User: The target is indole-3-glycerol phosphate synthase from Streptococcus pneumoniae, and the binder is a 65-residue minibinder.

Target sequence: MSQEFLARILEQKAREVEQMKLEQIQPLRQTYRLAEFLKNHQDRLQVIAEVKKASPSLGDINLDVDIVQQAQTYEENGAVMISVLTDEVFFKGHLDYLREISSQVEIPTLNKDFIIDEKQIIRARNAGATVILLIVAALSEERLKELYDYATELGLEVLVETHNLAELEVAHRLGAEIIGVNNRNLTTFEVDLQTSVDLAPYFEEGRYYISESAIFTGQDAERLAPYFNGILVGTALMQAENVAQRIKELQIDKG

Starting binder: SEDELVREIEMLLENMRRVYEDFRRNIRERAEEGEGTREVIRAQLADYLDQMQVILNFMEDLLES

Predicted structure:
């Protein structure tokens, strides 16, 4: 059975890329380098904050929060980077959200999308992202290297996302500097924080590791802090009554 | 084909079941461990709703294709 969620996302993305115009490359937005920041701030767990459109189902003060206001609040409270979804069909993100947020914050922004083509990399850079996502599961090893090298030539950094040991080994062979471990299965959407803990013994010095998904509490973050440089968090921040306090709780002291 | 469409629907229904069972287990486990504050439960619920919405977006795509 070849009807995986990822396969459908990639098929849709291929149709989008086919119709996508090749943009003229614009100047890179000025901000700090994520890898350098992570290297120089290893004394505590860093937080990458993902902006979310409000869910009307909760009926609380975060229901109608503007995504730009979310990003500015996260920046003010010490997030190392803002993550912005840009896949329209399945995740209801939008490139314009990335563009607007990037113009309103000074910290790096991540284009969180399924990148399969150089046109998407140019578009993300022109929108103001300085970090892009490449997913090992979405690409052949050869294609992953081509896109990684291209993004690097354009001055971007890359978060290379993995879900298991085989994919982590691919990221290591690639020479990836910043590696994500996603605790959510891309096929079933099931989550397990233990995924991150299980991969930690295979981490290598000189690389920076980010745990993604299923992180809600300081206690969750405490499980990850011995092994990871950062965490990527969405709903735990959007639903927080006190965002500043929640970010502080997640920024576990490491020494 | 009709067979392919039925298989796609069956996959989406199974993924909904897995997302539901995972959420149900996780909120129970946090409550039993003493970590189930109202704020944490709301964040877990929001995450569940996000994932369910992604599956619904796949279903909408099937209707339009």
């Amino acid at each position: 059975m070849s009807q995986e969620f990822l396969a459908r996302i990639l098929e849709q993305k291929a149709r989008e890329v086919e119709q996508m115009k090749l943009e003229q490359i614009q100047p890179l937005r000025q901000t700090y380098r994520l890898a350098e920041f992570l290297k120089n701030h290893q004394d505590r767990l860093q937080v990458i904050a993902e902006v979310k459109k409000a869910s009307p189902s909760l009926g609380d003060i975060n229901l109608d929060v503007d995504i730009v206001q979310q990003a500015q609040t996260y920046e003010e409270n010490g997030a190392v980077m803002i993550s912005v979804l840009t896949d329209e069909v399945f995740f209801k993100g939008h490139l314009d959200y990335l563009r607007e947020i990037s113009s309103q914050v000074e910290i790096p922004t991540l284009n969180k999308d399924f990148i399969i083509d150089e046109k998407q990399i140019i578009r993300a850079r022109n929108a103001g992202a300085t970090v892009i996502l490449l997913i090992v599961a979405a690409l052949s090893e050869e294609r992953l290297k081509e896109l990684y090298d291209y993004a690097t030539e354009l001055g971007l950094e890359v978060l290379v996302e993995t879900h298991n040991l085989a994919e982590l080994e691919v990221a290591h062979r690639l020479g990836a500097e910043i590696i994500g471990v996603n605790n959510r299965n891309l096929t079933t959407f099931e989550v397990d924080l233990q995924t991150s803990v299980d991969l930690a013994p295979y981490f290598e010095e000189g690389r920076y590791y980010i745990s993604e998904s299923a992180i809600f509490t300081g206690q969750d973050a405490e499980r990850l802090a011995p092994y990871f440089n950062g965490i990527l968090v969405g709903t735990a921040l959007m639903q927080a009554e006190n965002v500043a306090q929640r970010i502080k709780e997640l920024q576990i002291d490491k020494g | 084909s009709e067979d392919e469409l039925v298989r796609e629907i069956e996959m989406l229904l199974e993924n909904m079941r897995r997302v539901y069972e995972d959420f149900r287990r996780n909120i129970r486990e946090r409550a039993e461990e003493g970590e189930g504050t109202r704020e944490v439960i709301r964040a877990q619920l929001a995450d569940y709703l996000d994932q369910m919405q992604v599956i619904l977006n796949f279903m909408e795509d099937l209707l339009e294709s």

What is the site like?

Reply: The binder's two helices cover a hydrophobic patch around target Phe5, Phe90 and Phe189 and extend to target Phe216, with target Arg8, Lys52 and Arg184 offering positive charges. All structures and binding changes here are computed, not measured. Each step is compared with the baseline, the best design so far.

User: Is the p.Asp22Asn, p.Arg42Lys variant predicted to bind more strongly?

Reply: Yes, it appears to, and it becomes the baseline. Binder Asp22 only grazes target Glu190 and Val191, whereas Asn22 rests against Glu190 and hydrogen-bonds to Val191's backbone. Removing a negative charge beside a glutamate plausibly helps. Binder position 42 stays peripheral, though neither edit is tested alone.

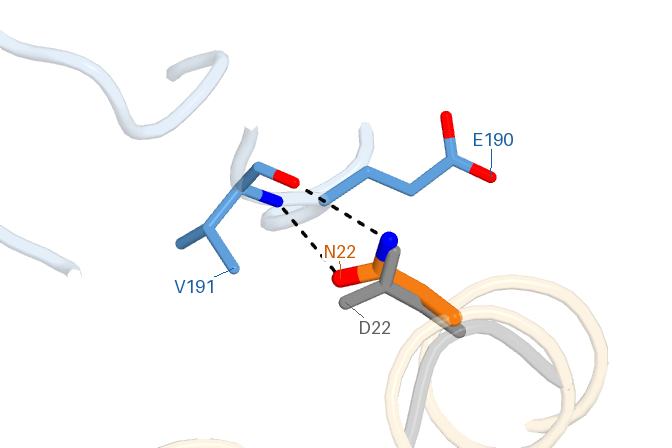
Binder p.Asp22Asn beside target Glu190 and Val191, with the old side chain gray, the new orange and target residues blue. Dashes in these pictures mark polar contacts in a single prediction; the text counts only contacts that most of the models share.

User: How would p.Leu12Trp, p.Arg18Asn, p.Asn22Tyr and p.Ala43Gln change engagement?

Reply: They weaken predicted engagement. Binder Tyr22 loses the hydrogen bond to target Val191, which may outweigh binder Trp12 reaching target Phe189, and binder Asn18 and Gln43 bonding to the target's backbone.

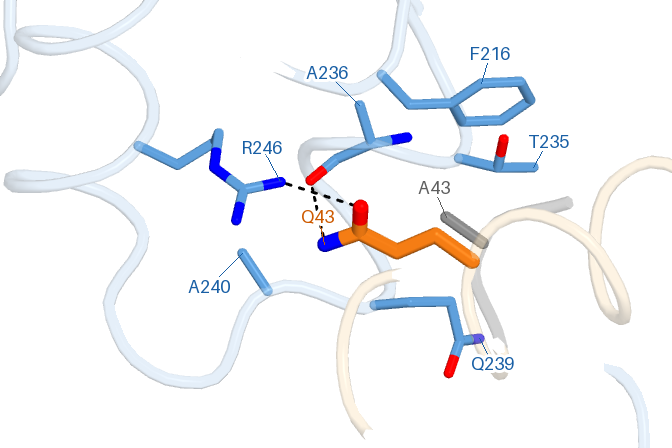
Binder p.Ala43Gln near target Phe216, Ala236 and Gln239.

User: Should p.Val40Thr and p.Ala43Leu go into affinity maturation?

Reply: Optional; predicted binding seems unaffected, so the baseline stays. Binder Thr40 still meets target Thr217. Binder Leu43 keeps alanine's contacts with target Phe216 and Gln239 but loses the backbone hydrogen bond to target Thr235.

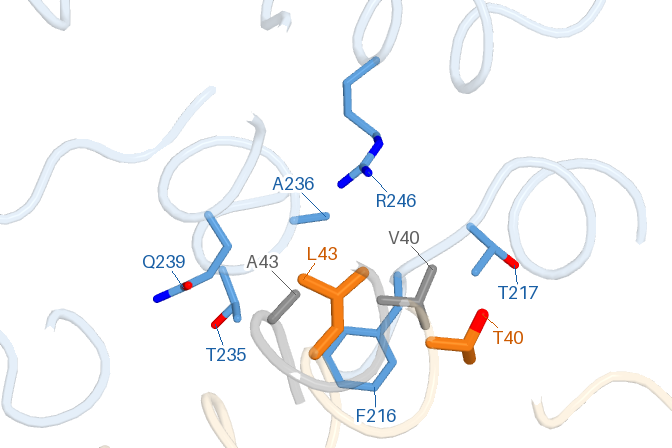
Binder p.Ala43Leu and p.Val40Thr near target Phe216, Thr217 and Gln239.

User: Would p.Glu39Leu and p.Lys42Met tighten or loosen the grip?

Reply: Loosen it greatly, by prediction, leaving no reliable placement of the binder. Leucine cannot reproduce binder Glu39's salt bridge to target Arg246. That is a plausible cause, since binder Lys42 only skims target Gln239.

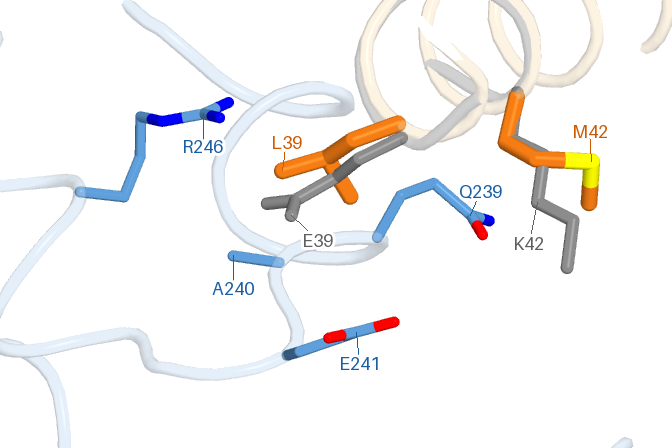
Binder p.Glu39Leu and p.Lys42Met near target Gln239, Glu241 and Arg246.

User: Is the p.Leu12Phe, p.Ala46Gly variant expected to keep, gain or lose binding?

Reply: Likely to lose binding. Binder Phe12 meets target Phe5 just as leucine does, but binder Gly46 gives up the methyl group nestled against target Thr235 and Gln239. Glycine may also destabilize the second helix.

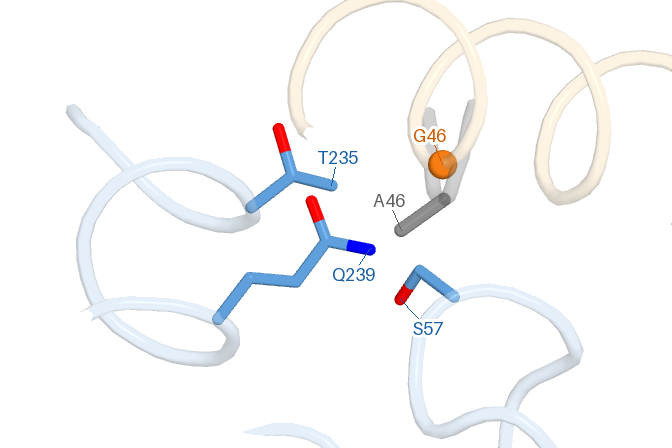
Binder p.Ala46Gly near target Ser57, Thr235 and Gln239.

User: Report the expected outcome of p.Leu12Phe, p.Arg18Gln and p.Asp47Asn.

Reply: Binding is likely impaired. Neutral Asn47 on the binder forfeits the salt bridge to target Arg184, a possible cause. Binder Phe12 again adds no partner, binder Gln18 loses target Thr188, and binder Asn22's contacts disappear.

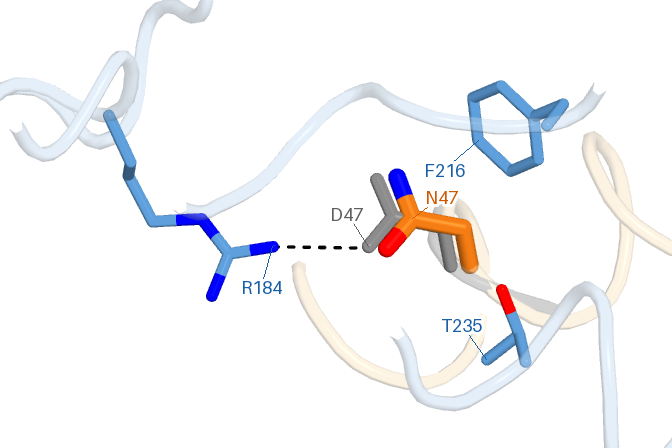
Binder p.Asp47Asn near target Arg184, Phe216 and Thr235.

User: Is the p.Leu12Met, p.Arg30Lys, p.Glu35Ala, p.Gln44Asn variant predicted to bind more strongly?

Reply: No, it appears to bind more weakly. Binder Met12, Lys30 and Asn44 keep their respective target partners, Phe5, Asp220 and Phe216, while binder Ala35 shifts from target Gln219 to Thr217. Binder Asn22 loses its contacts, but the cause of the decline is unclear.

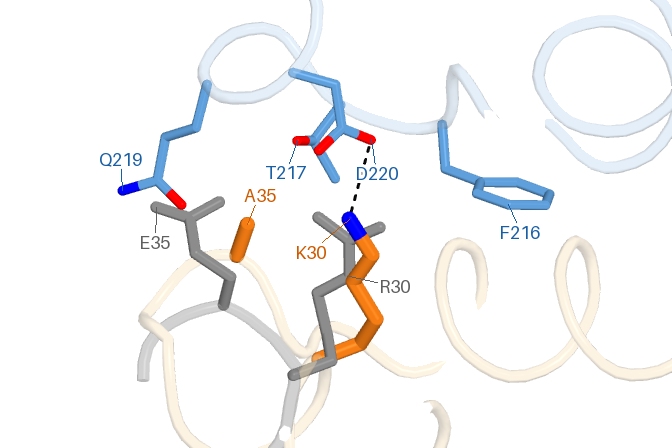
Binder p.Arg30Lys and p.Glu35Ala near target Thr217, Gln219 and Asp220.

User: How would p.Met11Leu and p.Ile55Glu change engagement?

Reply: They weaken it in the prediction. Binder Leu11 lacks methionine's contacts with target Glu4 and Phe5, and binder Glu55 mostly lets go of target Phe189. A carboxylate probably suits this aromatic patch poorly.

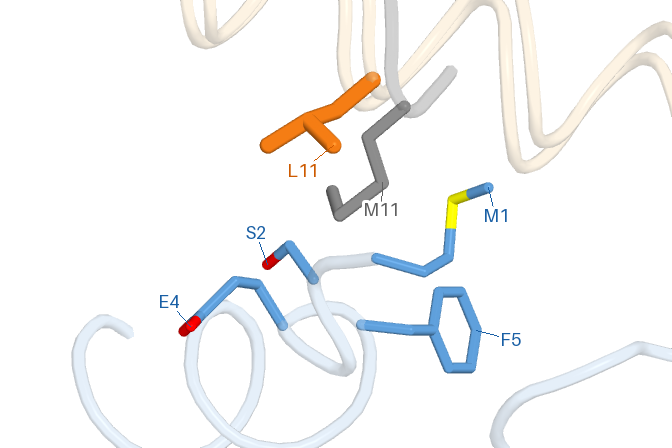
Binder p.Met11Leu near target Ser2, Glu4 and Phe5.

User: Should p.Leu12Tyr, p.Ala46Val, p.Asp50Pro and p.Phe58Trp go into affinity maturation?

Reply: No; they seem to undermine predicted binding severely, and the binder's position becomes uncertain. Binder Pro50 removes the salt bridge to target Lys52 and could distort the second helix. The other edits enlarge side chains already touching the target, so crowding is also possible.

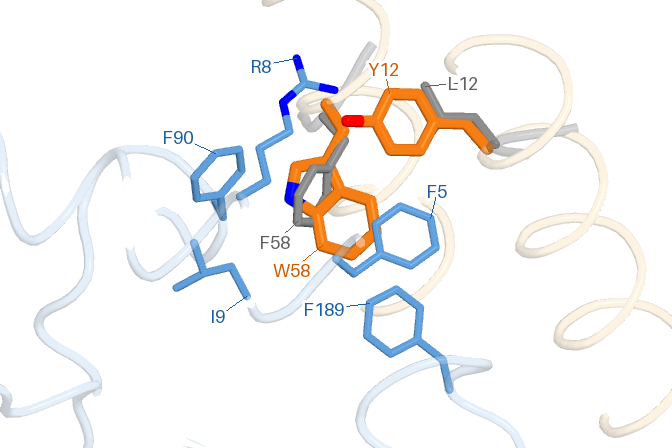
Binder p.Phe58Trp and p.Leu12Tyr, overlaid on the baseline's pose, near target Phe5, Arg8 and Phe90.

User: Would p.Met11Glu, p.Arg30Tyr, p.Val40Thr and p.Ala43Leu tighten or loosen the grip?

Reply: Neither, the predictions suggest. Binder Tyr30 replaces the salt bridge to target Asp220 with a hydrogen bond, so charge there seems dispensable. Binder Glu11 and Thr40 make only glancing contact, and binder Leu43 still lies against target Phe216 and Gln239.

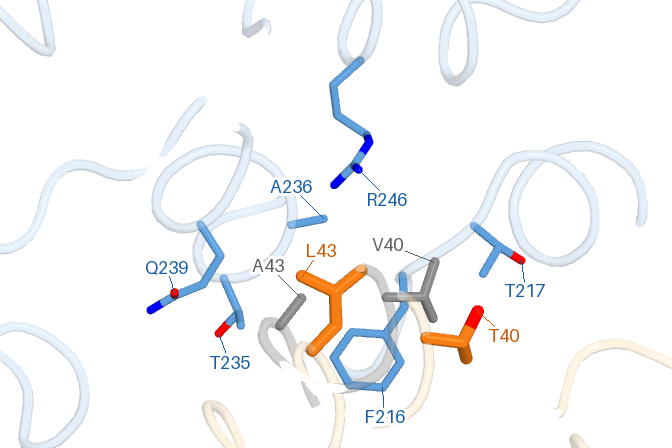
Binder p.Ala43Leu and p.Val40Thr beside target Phe216, Thr217 and Gln239.

User: Is the p.Asn26Gly, p.Glu35Asp, p.Ala43Ser variant expected to keep, gain or lose binding?

Reply: Likely to lose it. Binder Asp35 and Ser43 preserve their contacts, but binder Gly26 loses a light touch on target Val191, and binder Asn22's hydrogen bond there vanishes. Glycine may loosen this stretch of the first helix.

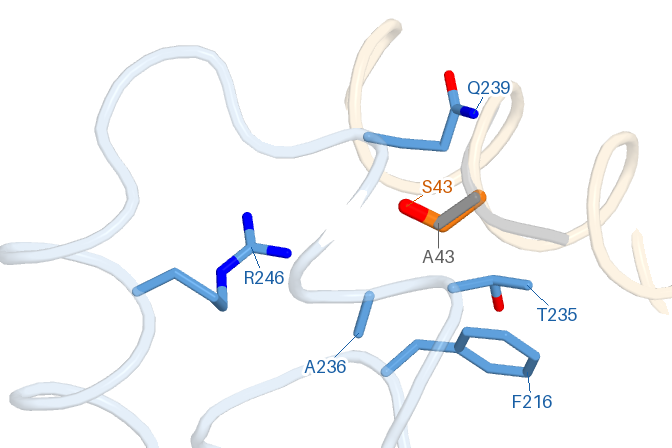
Binder p.Ala43Ser near target Phe216, Thr235 and Gln239.

User: Report the expected outcome of p.Asn22Lys, p.Gln44Asn, p.Gln51Arg and p.Phe58Tyr.

Reply: Binding is likely impaired. Binder Arg51 brings positive charge close to target Arg184, probably causing repulsion. Binder Lys22 trades the bond to target Val191 for a salt bridge to target Asp192. Binder Asn44 keeps target Phe216, while binder Tyr58 loses target Ile9.

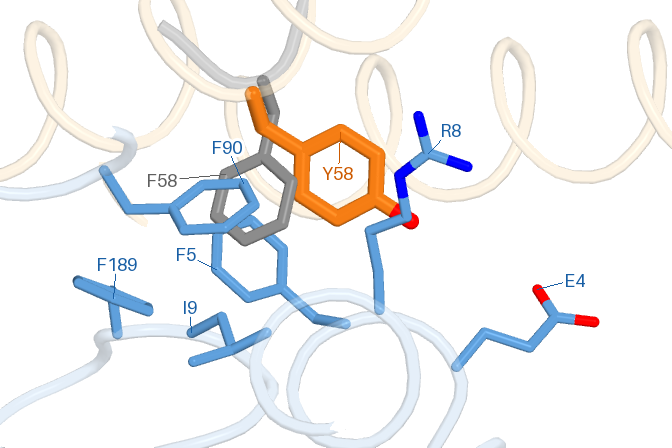
Binder p.Phe58Tyr among target Phe5, Arg8, Ile9 and Phe90.

User: Is the p.Phe58Tyr, p.Glu60Ser variant predicted to bind more strongly?

Reply: No, it appears comparable. Binder Tyr58 again loses target Ile9 but retains target Phe5, Arg8 and Phe90, while binder Ser60 drops only a faint contact with target Lys92. The previous step's loss therefore probably comes from its other edits.

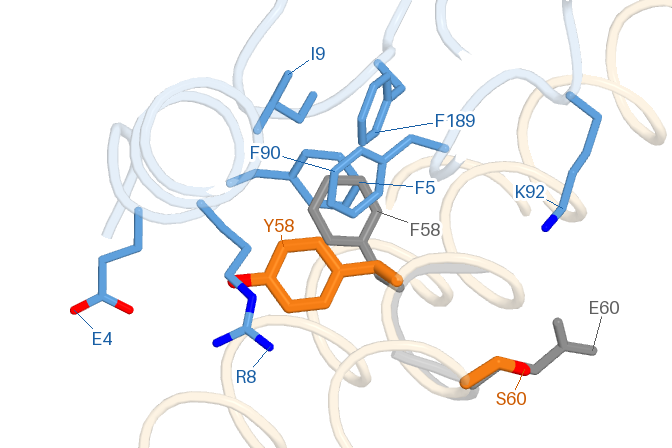
Binder p.Phe58Tyr and p.Glu60Ser near target Phe5, Phe90 and Lys92.

User: How would p.Ala46Gln, p.Asp47Lys and p.Gln51Trp change engagement?

Reply: They weaken predicted engagement drastically, and no dependable complex emerges. Binder Lys47 reverses the charge that pairs with target Arg184. Binder Trp51 may crowd that same arginine, and binder Gln46 may be too large beside target Thr235.

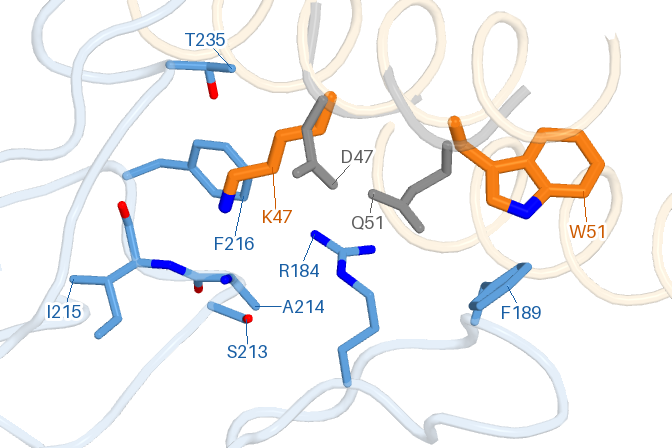
Binder p.Gln51Trp and p.Asp47Lys, overlaid on the baseline's pose, near target Arg184, Phe189 and Phe216.

User: Should p.Met11Glu, p.Gln44Met and p.Phe58Met go into affinity maturation?

Reply: Yes; they seem to boost predicted binding and form the new baseline. Binder Glu11 gains a salt bridge to target Arg8 as binder Asp61 loses its own. Binder Met44 offers target Phe216 a less polar partner, and flexible binder Met58 keeps target Phe5, Arg8, Ile9 and Phe90. Glu11 makes no such bridge in its earlier appearance, so the combination may matter.

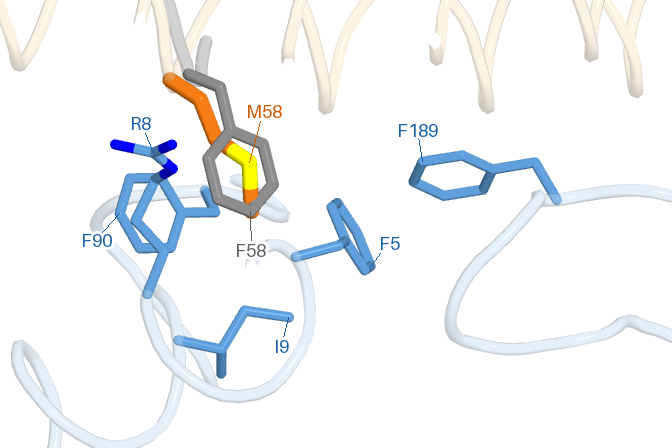
Binder p.Phe58Met among target Phe5, Arg8, Ile9 and Phe90.

User: Would p.Asn15Gly, p.Ala43Leu, p.Gln51Thr and p.Ser65Gln tighten or loosen the grip?

Reply: Tighten it, by prediction, so all are carried forward. Binder Thr51 hydrogen-bonds to target Arg184, where glutamine only makes contact, and keeps target Phe189. Binder Leu43 now also reaches target Ala236, while binder Gly15 and Gln65 hardly engage. Thr51 is a plausible contributor, since earlier Leu43 variants bring no gain, but nothing isolates it.

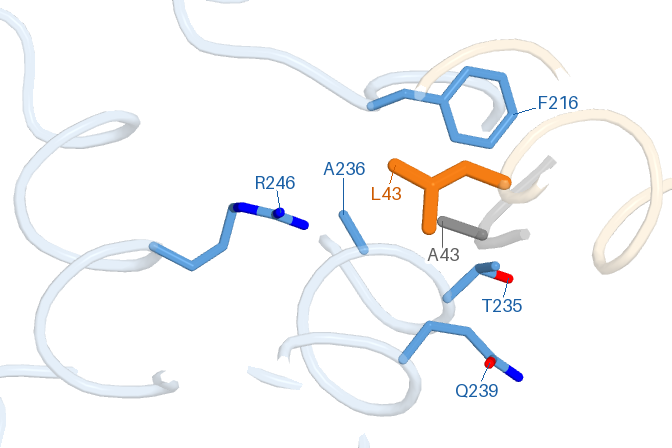
Binder p.Ala43Leu near target Phe216, Ala236 and Gln239.

User: Which design is best overall?

Reply: This last baseline, predicted to bind far better than the start. It combines p.Met11Glu, p.Asn15Gly, p.Asp22Asn, p.Arg42Lys, p.Ala43Leu, p.Gln44Met, p.Gln51Thr, p.Phe58Met and p.Ser65Gln.

Final binder: SEDELVREIEELLEGMRRVYENFRRNIRERAEEGEGTREVIKLMLADYLDTMQVILNMMEDLLEQ

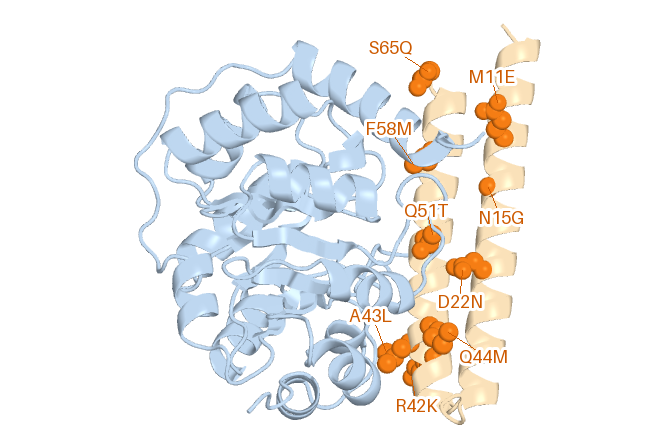
The whole final complex, with the target pale blue, the binder pale orange and changed side chains as orange spheres.

User: What does this target want from a binder?

Reply: The predictions favor hydrophobic binder residues Leu12, Val19, Val54, Ile55 and Met58 over the patch formed by target Phe5, Phe90 and Phe189, with Leu43 and Met44 against target Phe216. They favor acidic residues facing the target's positive charges: Glu8 and Glu11 at Arg8, Glu39 at Arg246, Asp47 at Arg184, Asp50 at Lys52 and Asp61 at Arg15. Neutral hydrogen-bonding groups suit binder position 22, by target Val191's backbone, and position 51, by target Arg184, with Asn and Thr preferred respectively.

Because edits come in groups, the cautions are inferences. On the binder, the predictions disfavor positive charge at 47 or 51, an acid at 55, proline at 50, a nonpolar residue at 39, and replacing Leu12 or Ala46.